Editing an antibody Fv against a Rhizobium DUF1320 protein

The binder covered a patch on a DUF1320 domain-containing protein from Rhizobium, where helices carrying leucines and a glutamate lie beside a loop of glycine, alanine and aspartate. All structures and outcomes described here were computed, and none was measured.

Target sequence: MAAYATLADLLARAGEDEILQVADRDGDGAADQDVIASAIAAAESEINGYIGARYRLPLSTIPDLVTTWAVSIARYHLHRDGAPEHVVRDWKSAMDGLRDVARSLVSLPVSDGAQPSADDAGRVILVKQRPAWGGFGGFP

Starting Fv: VH: QVQLKESGPGLVAPSQSLSITCTVSGFSLAYFAFSWIRQPPGKGLEWLGVISLSGRTEYNSAFLSRLSISKDNSKSQVFLKMNSLQTDDTAIYYCVRDKLNGMDVWGAGTTVTVSS VL: DVLMTQTPLSLPVSLGDQASISCRSSQSLLDSNGNNLLEWYLQKPGQSPQLLIYKASNRASGVPDRFSGSGSGTDFTLKINRVEAEDLGLYYCFQSLHLPETFGGGTKLEIK

The two are predicted to dock like this:
Amino acid sequence: MAAYATLADLLARAGEDEILQVADRDGDGAADQDVIASAIAAAESEINGYIGARYRLPLSTIPDLVTTWAVSIARYHLHRDGAPEHVVRDWKSAMDGLRDVARSLVSLPVSDGAQPSADDAGRVILVKQRPAWGGFGGFP
Amino acid sequence: QVQLKESGPGLVAPSQSLSITCTVSGFSLAYFAFSWIRQPPGKGLEWLGVISLSGRTEYNSAFLSRLSISKDNSKSQVFLKMNSLQTDDTAIYYCVRDKLNGMDVWGAGTTVTVSS
Amino acid sequence: DVLMTQTPLSLPVSLGDQASISCRSSQSLLDSNGNNLLEWYLQKPGQSPQLLIYKASNRASGVPDRFSGSGSGTDFTLKINRVEAEDLGLYYCFQSLHLPETFGGGTKLEIK
Repeated sequence: MAAYATLADLLARAGEDEILQVADRDGDGAADQDVIASAIAAAESEINGYIGARYRLPLSTIPDLVTTWAVSIARYHLHRDGAPEHVVRDWKSAMDGLRDVARSLVSLPVSDGAQPSADDAGRVILVKQRPAWGGFGGFP
Repeated sequence: QVQLKESGPGLVAPSQSLSITCTVSGFSLAYFAFSWIRQPPGKGLEWLGVISLSGRTEYNSAFLSRLSISKDNSKSQVFLKMNSLQTDDTAIYYCVRDKLNGMDVWGAGTTVTVSS
Repeated sequence: DVLMTQTPLSLPVSLGDQASISCRSSQSLLDSNGNNLLEWYLQKPGQSPQLLIYKASNRASGVPDRFSGSGSGTDFTLKINRVEAEDLGLYYCFQSLHLPETFGGGTKLEIK
């Protein structure tokens, strides 16, 4: 089962200094592995709650956009005493994107080159007997 | 149990290269920085360099460009390479877990002797 | 390079005495957050060094409370209240604020 995000993804986005600051909950001068793992797991669970109605889980491939959202959400959860404005903004952007997926306004690129059909005008109903995977054609 | 274990060549001829492997156990090395420190016989401690949890390195410039520190998180190993060894590079070499609150776990060290 | 000067170089004591070791740096060790990035290490005979004190005054986990560190800027002190046989060995101060990171020359705590 592929993870939506890793410690390496958090380090690339937030930098070592921030991660060491927000993830050292026992005060020993190192990032706590359990704190990081819990934040990533919470982000994954939340994302799955939004996308699970439309997509079979676990995802066959993890789109870059899902990783981007997972990092933003995990980073937000790591700032339990209040997050900086840019972290809150990124979290809100991730949540807006997830709501758009849940409402079928956008589709995730979850196949090896093809994407699920999307609603053109919001009238097309997603049904079990949809044709085989076709091109992306929805409104975002 | 948290442990660091250095494995090195023992005896090395002058002008050759040194490679030391530090194998960690009892914790995930991905969450820590690691320093290399050496101690010549009967002398004090000398800091060589550090690799951060993201893989960024800093080196003691006294060794010019002779040092390279790397790691492999999947193998739980940290590596030291030193080129162009001379007899005054004879020392015990330590792998050390480094935290903002100090270097809290030290390996037992591996002795490297540079001699013809 | 930051020069770390320890005094005395050798400190003979009787068991139960108080011992005091000085470390002076050629540059301030105070960082922008107000922390003094000064550590103390003990190397017992035949062993690897072990961390005693970090940020000048904080005892590392498992270190007895007879060890205390103090000082700020360029002048630091390690005190050992009621020296025990297990305290004998080489004491090093270490700074981690300036590159290259540097150790003091060591102080040997030994029995009179």

H: and L: mark the binder's heavy and light chains, numbered sequentially, and residues without a prefix belong to the target. Initially, CDR-H1 lay against Leu7, Ala30, Ala31, Gln33 and Ile36, CDR-H2 met Leu11, Glu16 and Leu20, and CDR-H3 touched Leu20 and followed the loop from Gly27 to Ala30.

The first mutant combined H:S28D, H:A33F and H:S52H. H:Ser28 had grazed Gln33, H:Ala33 had no stable contact, and H:Ser52 had hydrogen-bonded to Glu16. It came out ahead in the prediction and became the best design so far. H:Phe33 now rested on Glu16 and Leu20, H:His52 added packing to the hydrogen bond, and H:Asp28 still only grazed Gln33. The two rings probably filled empty space.

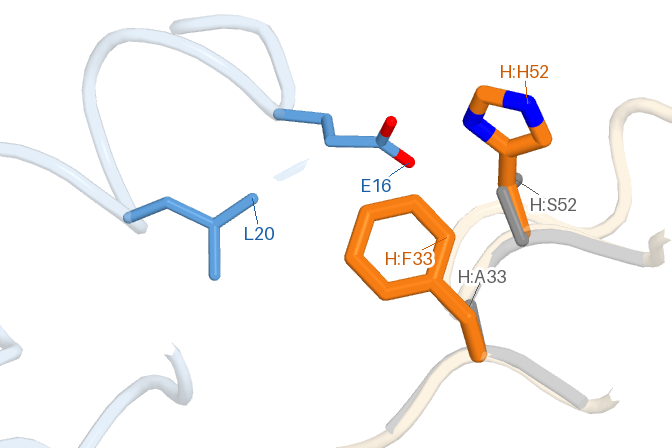
H:S52H and H:A33F near Glu16 and Leu20, with old side chains gray, new ones orange and target residues blue. Dashes in these pictures mark polar contacts in a single prediction; the description keeps to bonds found in a majority of the models.

H:H52S then reverted the histidine that lay against Glu16 and hydrogen-bonded to it. The calculation disfavored this. Serine kept the bond but lost the packing, and H:Leu100 lost touch with Leu20, suggesting that the ring's bulk mattered.

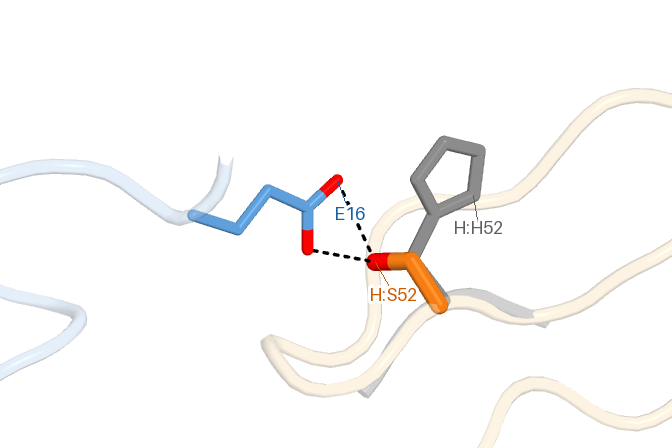
H:H52S beside Glu16.

Next came H:R56K, H:T57E and H:E58D in CDR-H2. Only H:Arg56 had held the target, through a salt bridge to Glu16. The mutant was superior by the score, and all three edits were carried forward. None of the new residues made a lasting contact, although H:Ser54 gained packing against Glu16. The salt bridge appeared dispensable, but the contacts did not clearly explain the gain.

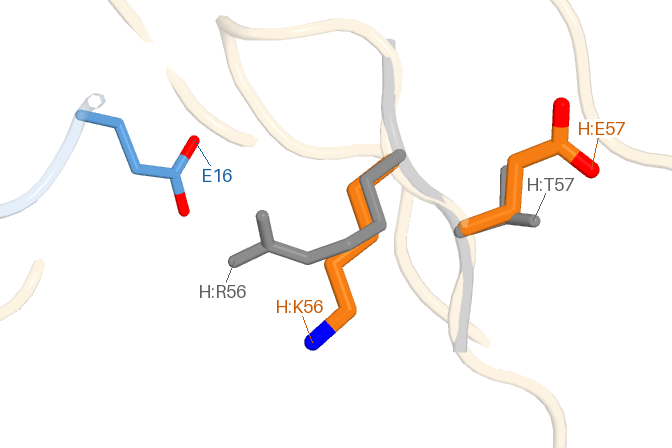
H:R56K and H:T57E, shown with Glu16.

H:H52S was tried again, now with H:F32Y and L:L37Y. H:His52 had engaged Glu16, H:Phe32 had rested on Ala30, and L:Leu37 had no steady contact. This fell far behind the best design so far in the prediction. H:Tyr32 still touched Ala30 and L:Tyr37 gained nothing, while both H:Ser52 and H:Leu53 lacked the former packing on Glu16. Removing the histidine probably hurt again, though the tyrosines may have contributed.

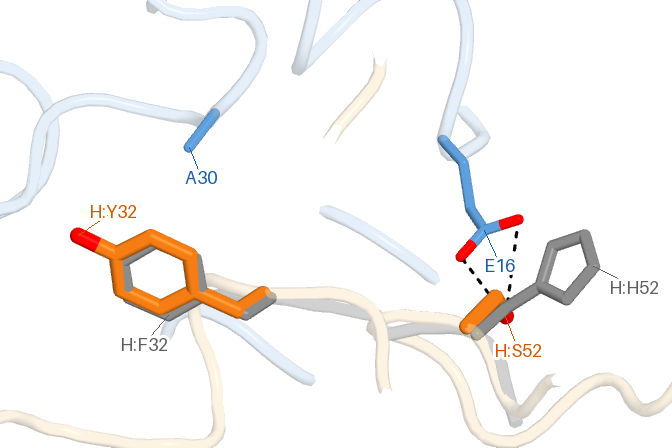
H:H52S and H:F32Y with Glu16 and Ala30.

H:L53Y replaced a leucine nestled against Leu11, Glu16 and Leu20. It was predicted to be harmful. Tyrosine touched Leu11 and Glu16 and hydrogen-bonded to the backbone of Glu16 and Leu20, but it no longer packed against Leu20, and H:Asn101 slipped off Gly29. Polar bonds seemed a poor exchange for a close hydrophobic fit.

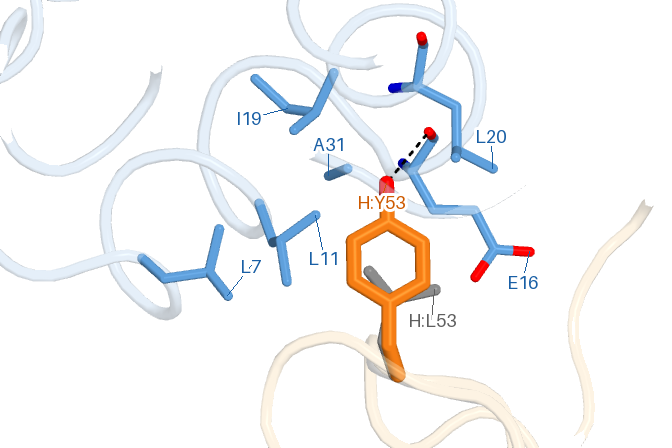
H:L53Y among Leu11, Glu16, Leu20 and their neighbors.

H:D98R reversed the charge of a CDR-H3 residue with no persistent target contact. The calculation favored it, and the edit joined the best design so far. The arginine made no steady contact either. It might have complemented the acidic target at a distance or altered the shape of CDR-H3, but the contacts offered no explanation.

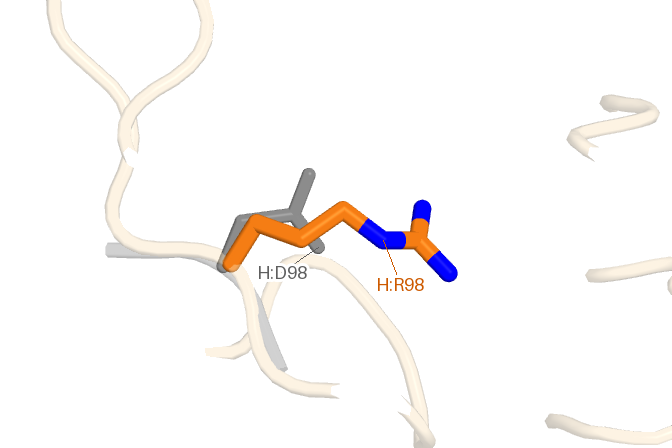
H:D98R, with no target residue near enough to draw.

Three conservative edits followed, H:Y31F, H:F33Y and H:L53I. H:Tyr31 had covered Leu7, Ala31, Gln33 and Ile36, H:Phe33 had met Glu16 and Leu20, and H:Leu53 had met those two and Leu11. The result was inferior by the score. H:Phe31 kept its partners, H:Tyr33 added a hydrogen bond to Glu16, and H:Ile53 lost its Glu16 contact. A buried hydroxyl or isoleucine's different branching could have been costly, but no edit could be singled out.

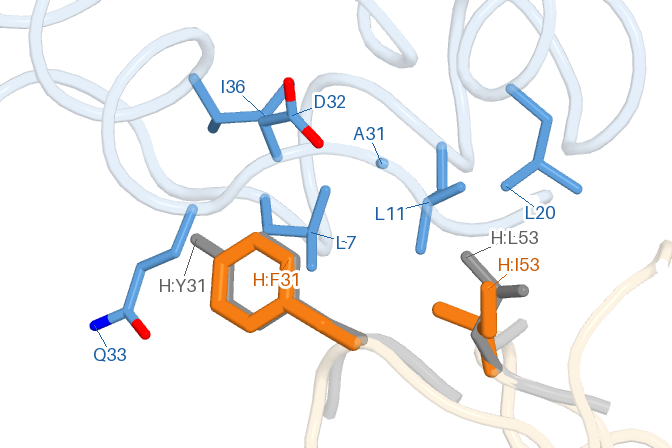
H:Y31F and H:L53I near Leu7, Leu11, Leu20, Ala31, Gln33 and Ile36.

Another mutant carried H:D28F, H:K99S and H:L100I. H:Asp28 had brushed Gln33. H:Lys99 had lain along Asp28, Gly29 and Ala30, with a salt bridge and a backbone hydrogen bond to Asp28, while H:Leu100 had touched Leu20 and paired backbones with Gly29. The calculation strongly disfavored the combination. The backbone bonds survived and H:Phe28 still only brushed Gln33, but the salt bridge and the H:Leu100 contact with Leu20 vanished. Those side-chain losses were the likely cause.

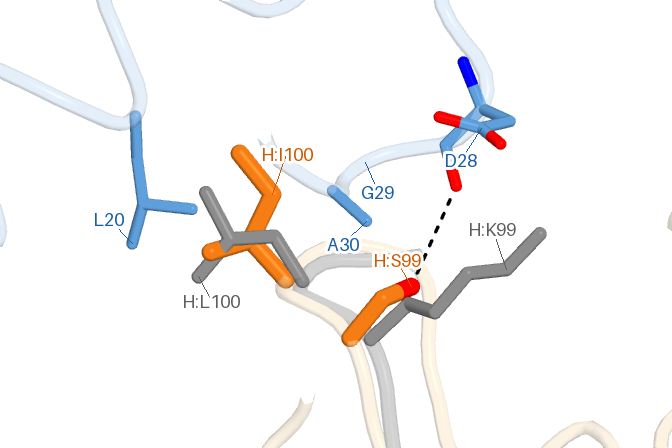
H:K99S and H:L100I beside Leu20, Asp28, Gly29 and Ala30.

H:F32G, H:S54K and H:N101D touched every heavy-chain CDR. H:Phe32 had leaned on Ala30, H:Ser54 had hydrogen-bonded to Glu16, and H:Asn101 had packed along Asp28 and Gly29 while bonding to the backbone of Gly27 and Asp28. Together they were predicted to be very harmful. No reliable pose emerged, so new contacts could not be read. Aspartate cannot replace asparagine's hydrogen-bond donor and might repel Asp28, though the lost ring or the long lysine could also have been responsible.

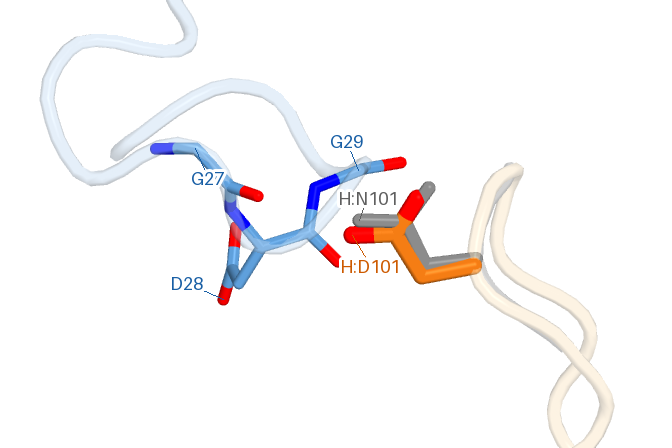
H:N101D overlaid on the earlier design's pose, beside Gly27, Asp28 and Gly29.

H:L53W, H:L100Y and H:N101R enlarged the leucines that flanked Leu20 and the asparagine that held the target loop. This mutant was far inferior by the score. H:Trp53 extended its reach to Leu7, Ile19 and Ala31, but H:Tyr100 missed Leu20 and H:Arg101 lost the Asp28 backbone bond and the Gly29 contact. H:Phe33 also came away from Glu16 and Leu20, and H:Lys99 stopped packing on Asp28. The added bulk may have pried the surfaces apart.

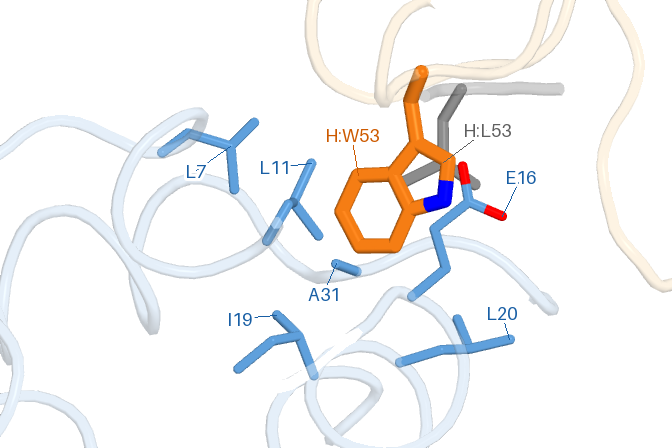
H:L53W with Leu7, Leu11, Glu16, Ile19, Leu20 and Ala31.

H:Y31K changed only the tyrosine spread over Leu7, Ala31, Gln33 and Ile36. It came out far behind in the prediction, and the complex could not be modelled with confidence. A flexible, charged chain was presumably a poor substitute for a broad ring on this mostly nonpolar patch.

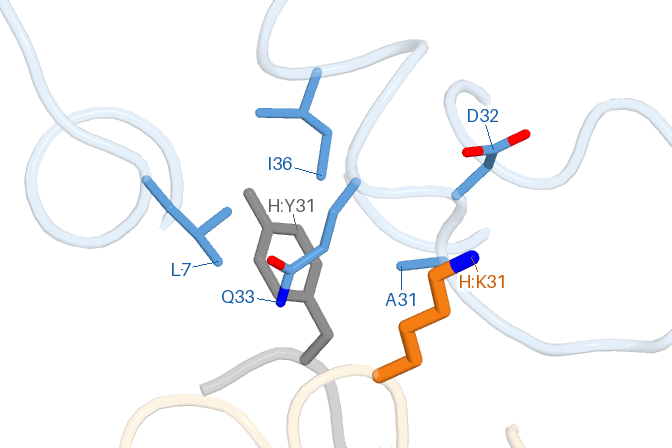
H:Y31K near Leu7, Ala31, Asp32, Gln33 and Ile36.

H:L53M returned to the leucine between Leu11, Glu16 and Leu20. The edit was predicted to be harmless, with about the same result, and leucine was retained. Methionine lost Glu16 but stayed against both target leucines. Since tyrosine had done the opposite, hydrophobic contact with Leu11 and Leu20 seemed the more important job here.

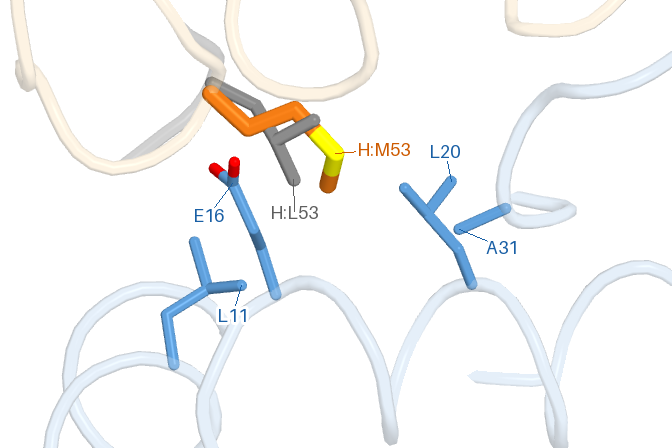
H:L53M among Leu11, Glu16, Leu20 and Ala31.

H:F33D, H:L53G and H:S54R altered residues that all touched Glu16, with H:Phe33 and H:Leu53 also covering Leu20. The calculation disfavored them heavily and gave no trustworthy pose. Removing two hydrophobic side chains while placing an acid near Glu16 was a plausible cause, and the effect of the arginine could not be separated.

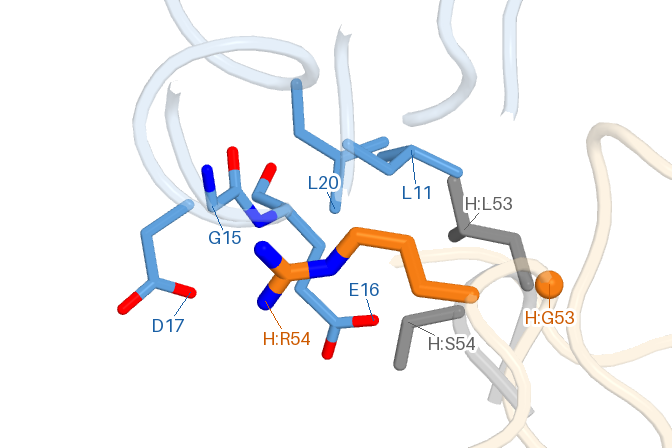
H:S54R and H:L53G overlaid on the earlier design's pose, near Leu11, Glu16, Asp17 and Leu20.

H:D28L, H:K99I and H:L100S revisited the aspartate near Gln33, the lysine paired with Asp28, and the leucine on Leu20 and Gly29. The prediction put this mutant far behind. H:Leu28 gained packing on Gln33, and H:Ser100 added a hydrogen bond to the Gly29 backbone but left Leu20. H:Ile99 retained only Ala30, and H:Asn101 no longer packed on Asp28. Again, the missing salt bridge and leucine contact probably outweighed any gains.

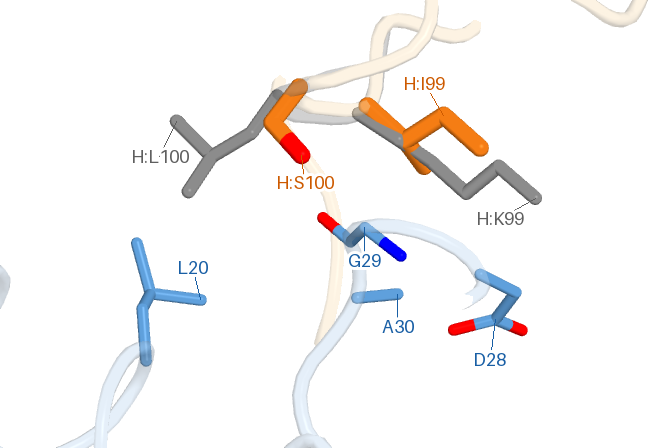
H:K99I and H:L100S beside Leu20, Asp28, Gly29 and Ala30.

H:D28S, H:Y31E and H:S54T replaced the aspartate at the rim by Gln33, the tyrosine over Leu7 and Ile36, and the serine bonded to Glu16. The set was predicted to be severely harmful, and its placement on the target was uncertain. Given the result with lysine, putting a charge in place of H:Tyr31 was the leading suspect, although it was not isolated here.

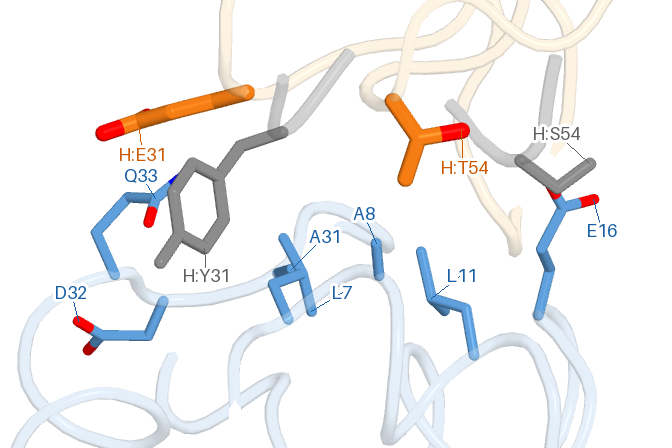
H:Y31E and H:S54T near Leu7, Leu11, Glu16, Ala31 and Gln33.

H:F33N exchanged the ring lying on Glu16 and Leu20 for a small amide. By the score, it was inferior to the best design so far. Asparagine scarcely reached Glu16, and H:Leu53 also lost Leu20. The ring therefore seemed both to cover the target and to support the packing beside it.

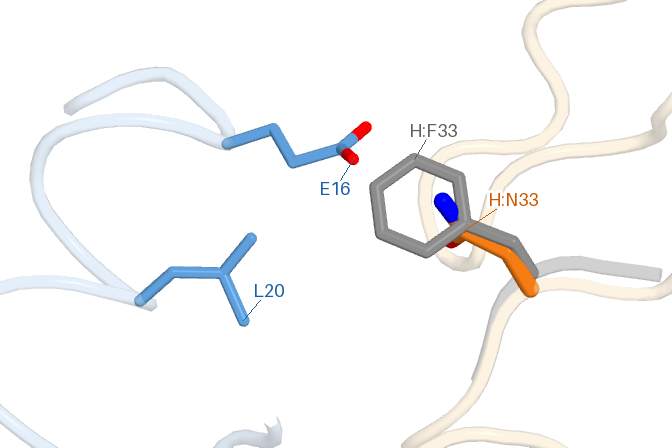
H:F33N beside Glu16 and Leu20.

H:A30M, H:S54G and H:L100F changed an alanine that skimmed Leu7, the serine bonded to Glu16, and the leucine on Leu20 and Gly29. The calculation strongly disfavored this mutant. H:Met30 gained packing on Leu7 and Ala8, but H:Gly54 lost the hydrogen bond, H:Phe100 missed Leu20, and H:Lys99 lost Gly29. Extra contact at the edge apparently could not offset these losses.

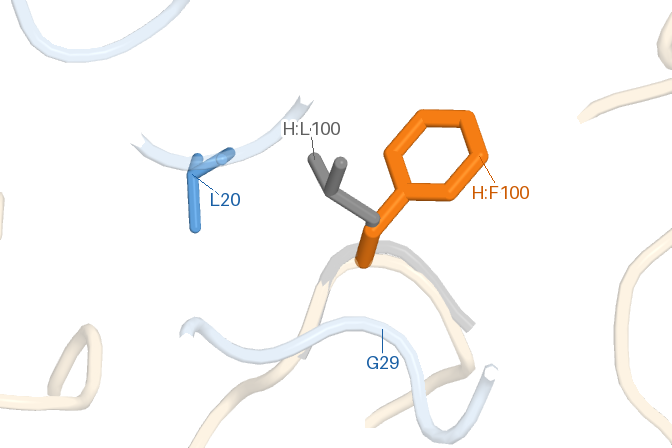
H:L100F beside Leu20 and Gly29.

The best design overall carried H:S28D, H:A33F, H:S52H, H:R56K, H:T57E, H:E58D and H:D98R. It came out far ahead of the start in the prediction, with a confidently modelled interface.

Final Fv: VH: QVQLKESGPGLVAPSQSLSITCTVSGFDLAYFFFSWIRQPPGKGLEWLGVIHLSGKEDYNSAFLSRLSISKDNSKSQVFLKMNSLQTDDTAIYYCVRRKLNGMDVWGAGTTVTVSS VL: DVLMTQTPLSLPVSLGDQASISCRSSQSLLDSNGNNLLEWYLQKPGQSPQLLIYKASNRASGVPDRFSGSGSGTDFTLKINRVEAEDLGLYYCFQSLHLPETFGGGTKLEIK

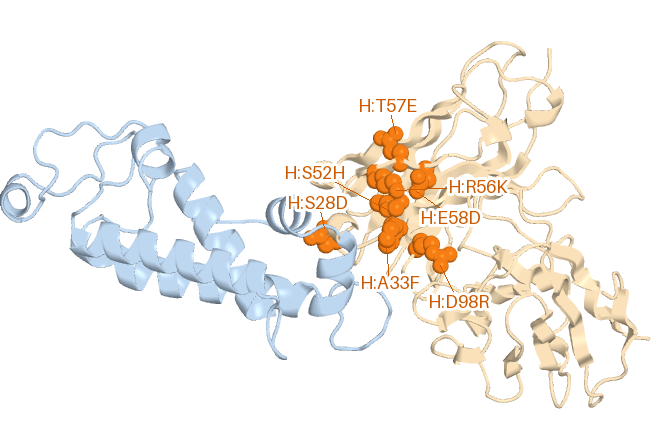
The final complex, with the target pale blue, the binder pale orange and side chains differing from the start as orange spheres.

On the helical surface, the predictions favored an aromatic ring at H:31 over Leu7, Ala31, Gln33 and Ile36, phenylalanine at H:33 against Glu16 and Leu20, and leucine or methionine at H:53 against Leu11 and Leu20. Glu16 was best served by H:His52, which both packed and hydrogen-bonded, alongside H:Ser54. Along the loop, the favored design kept H:Phe32 on Ala30, H:Lys99 paired with Asp28, H:Leu100 spanning Gly29 and Leu20, and H:Asn101 bonded to the backbone. The evidence for these four and H:Ser54 came only from combined edits. Arginine was favored at H:98 despite lacking direct contact.

The predictions argued against charge at H:31, small polar residues at H:33 or H:52, and large rings at H:53. Above all, they favored keeping Leu20 covered, since mutants that lost packing there fell behind even when they gained hydrogen bonds or contacts elsewhere.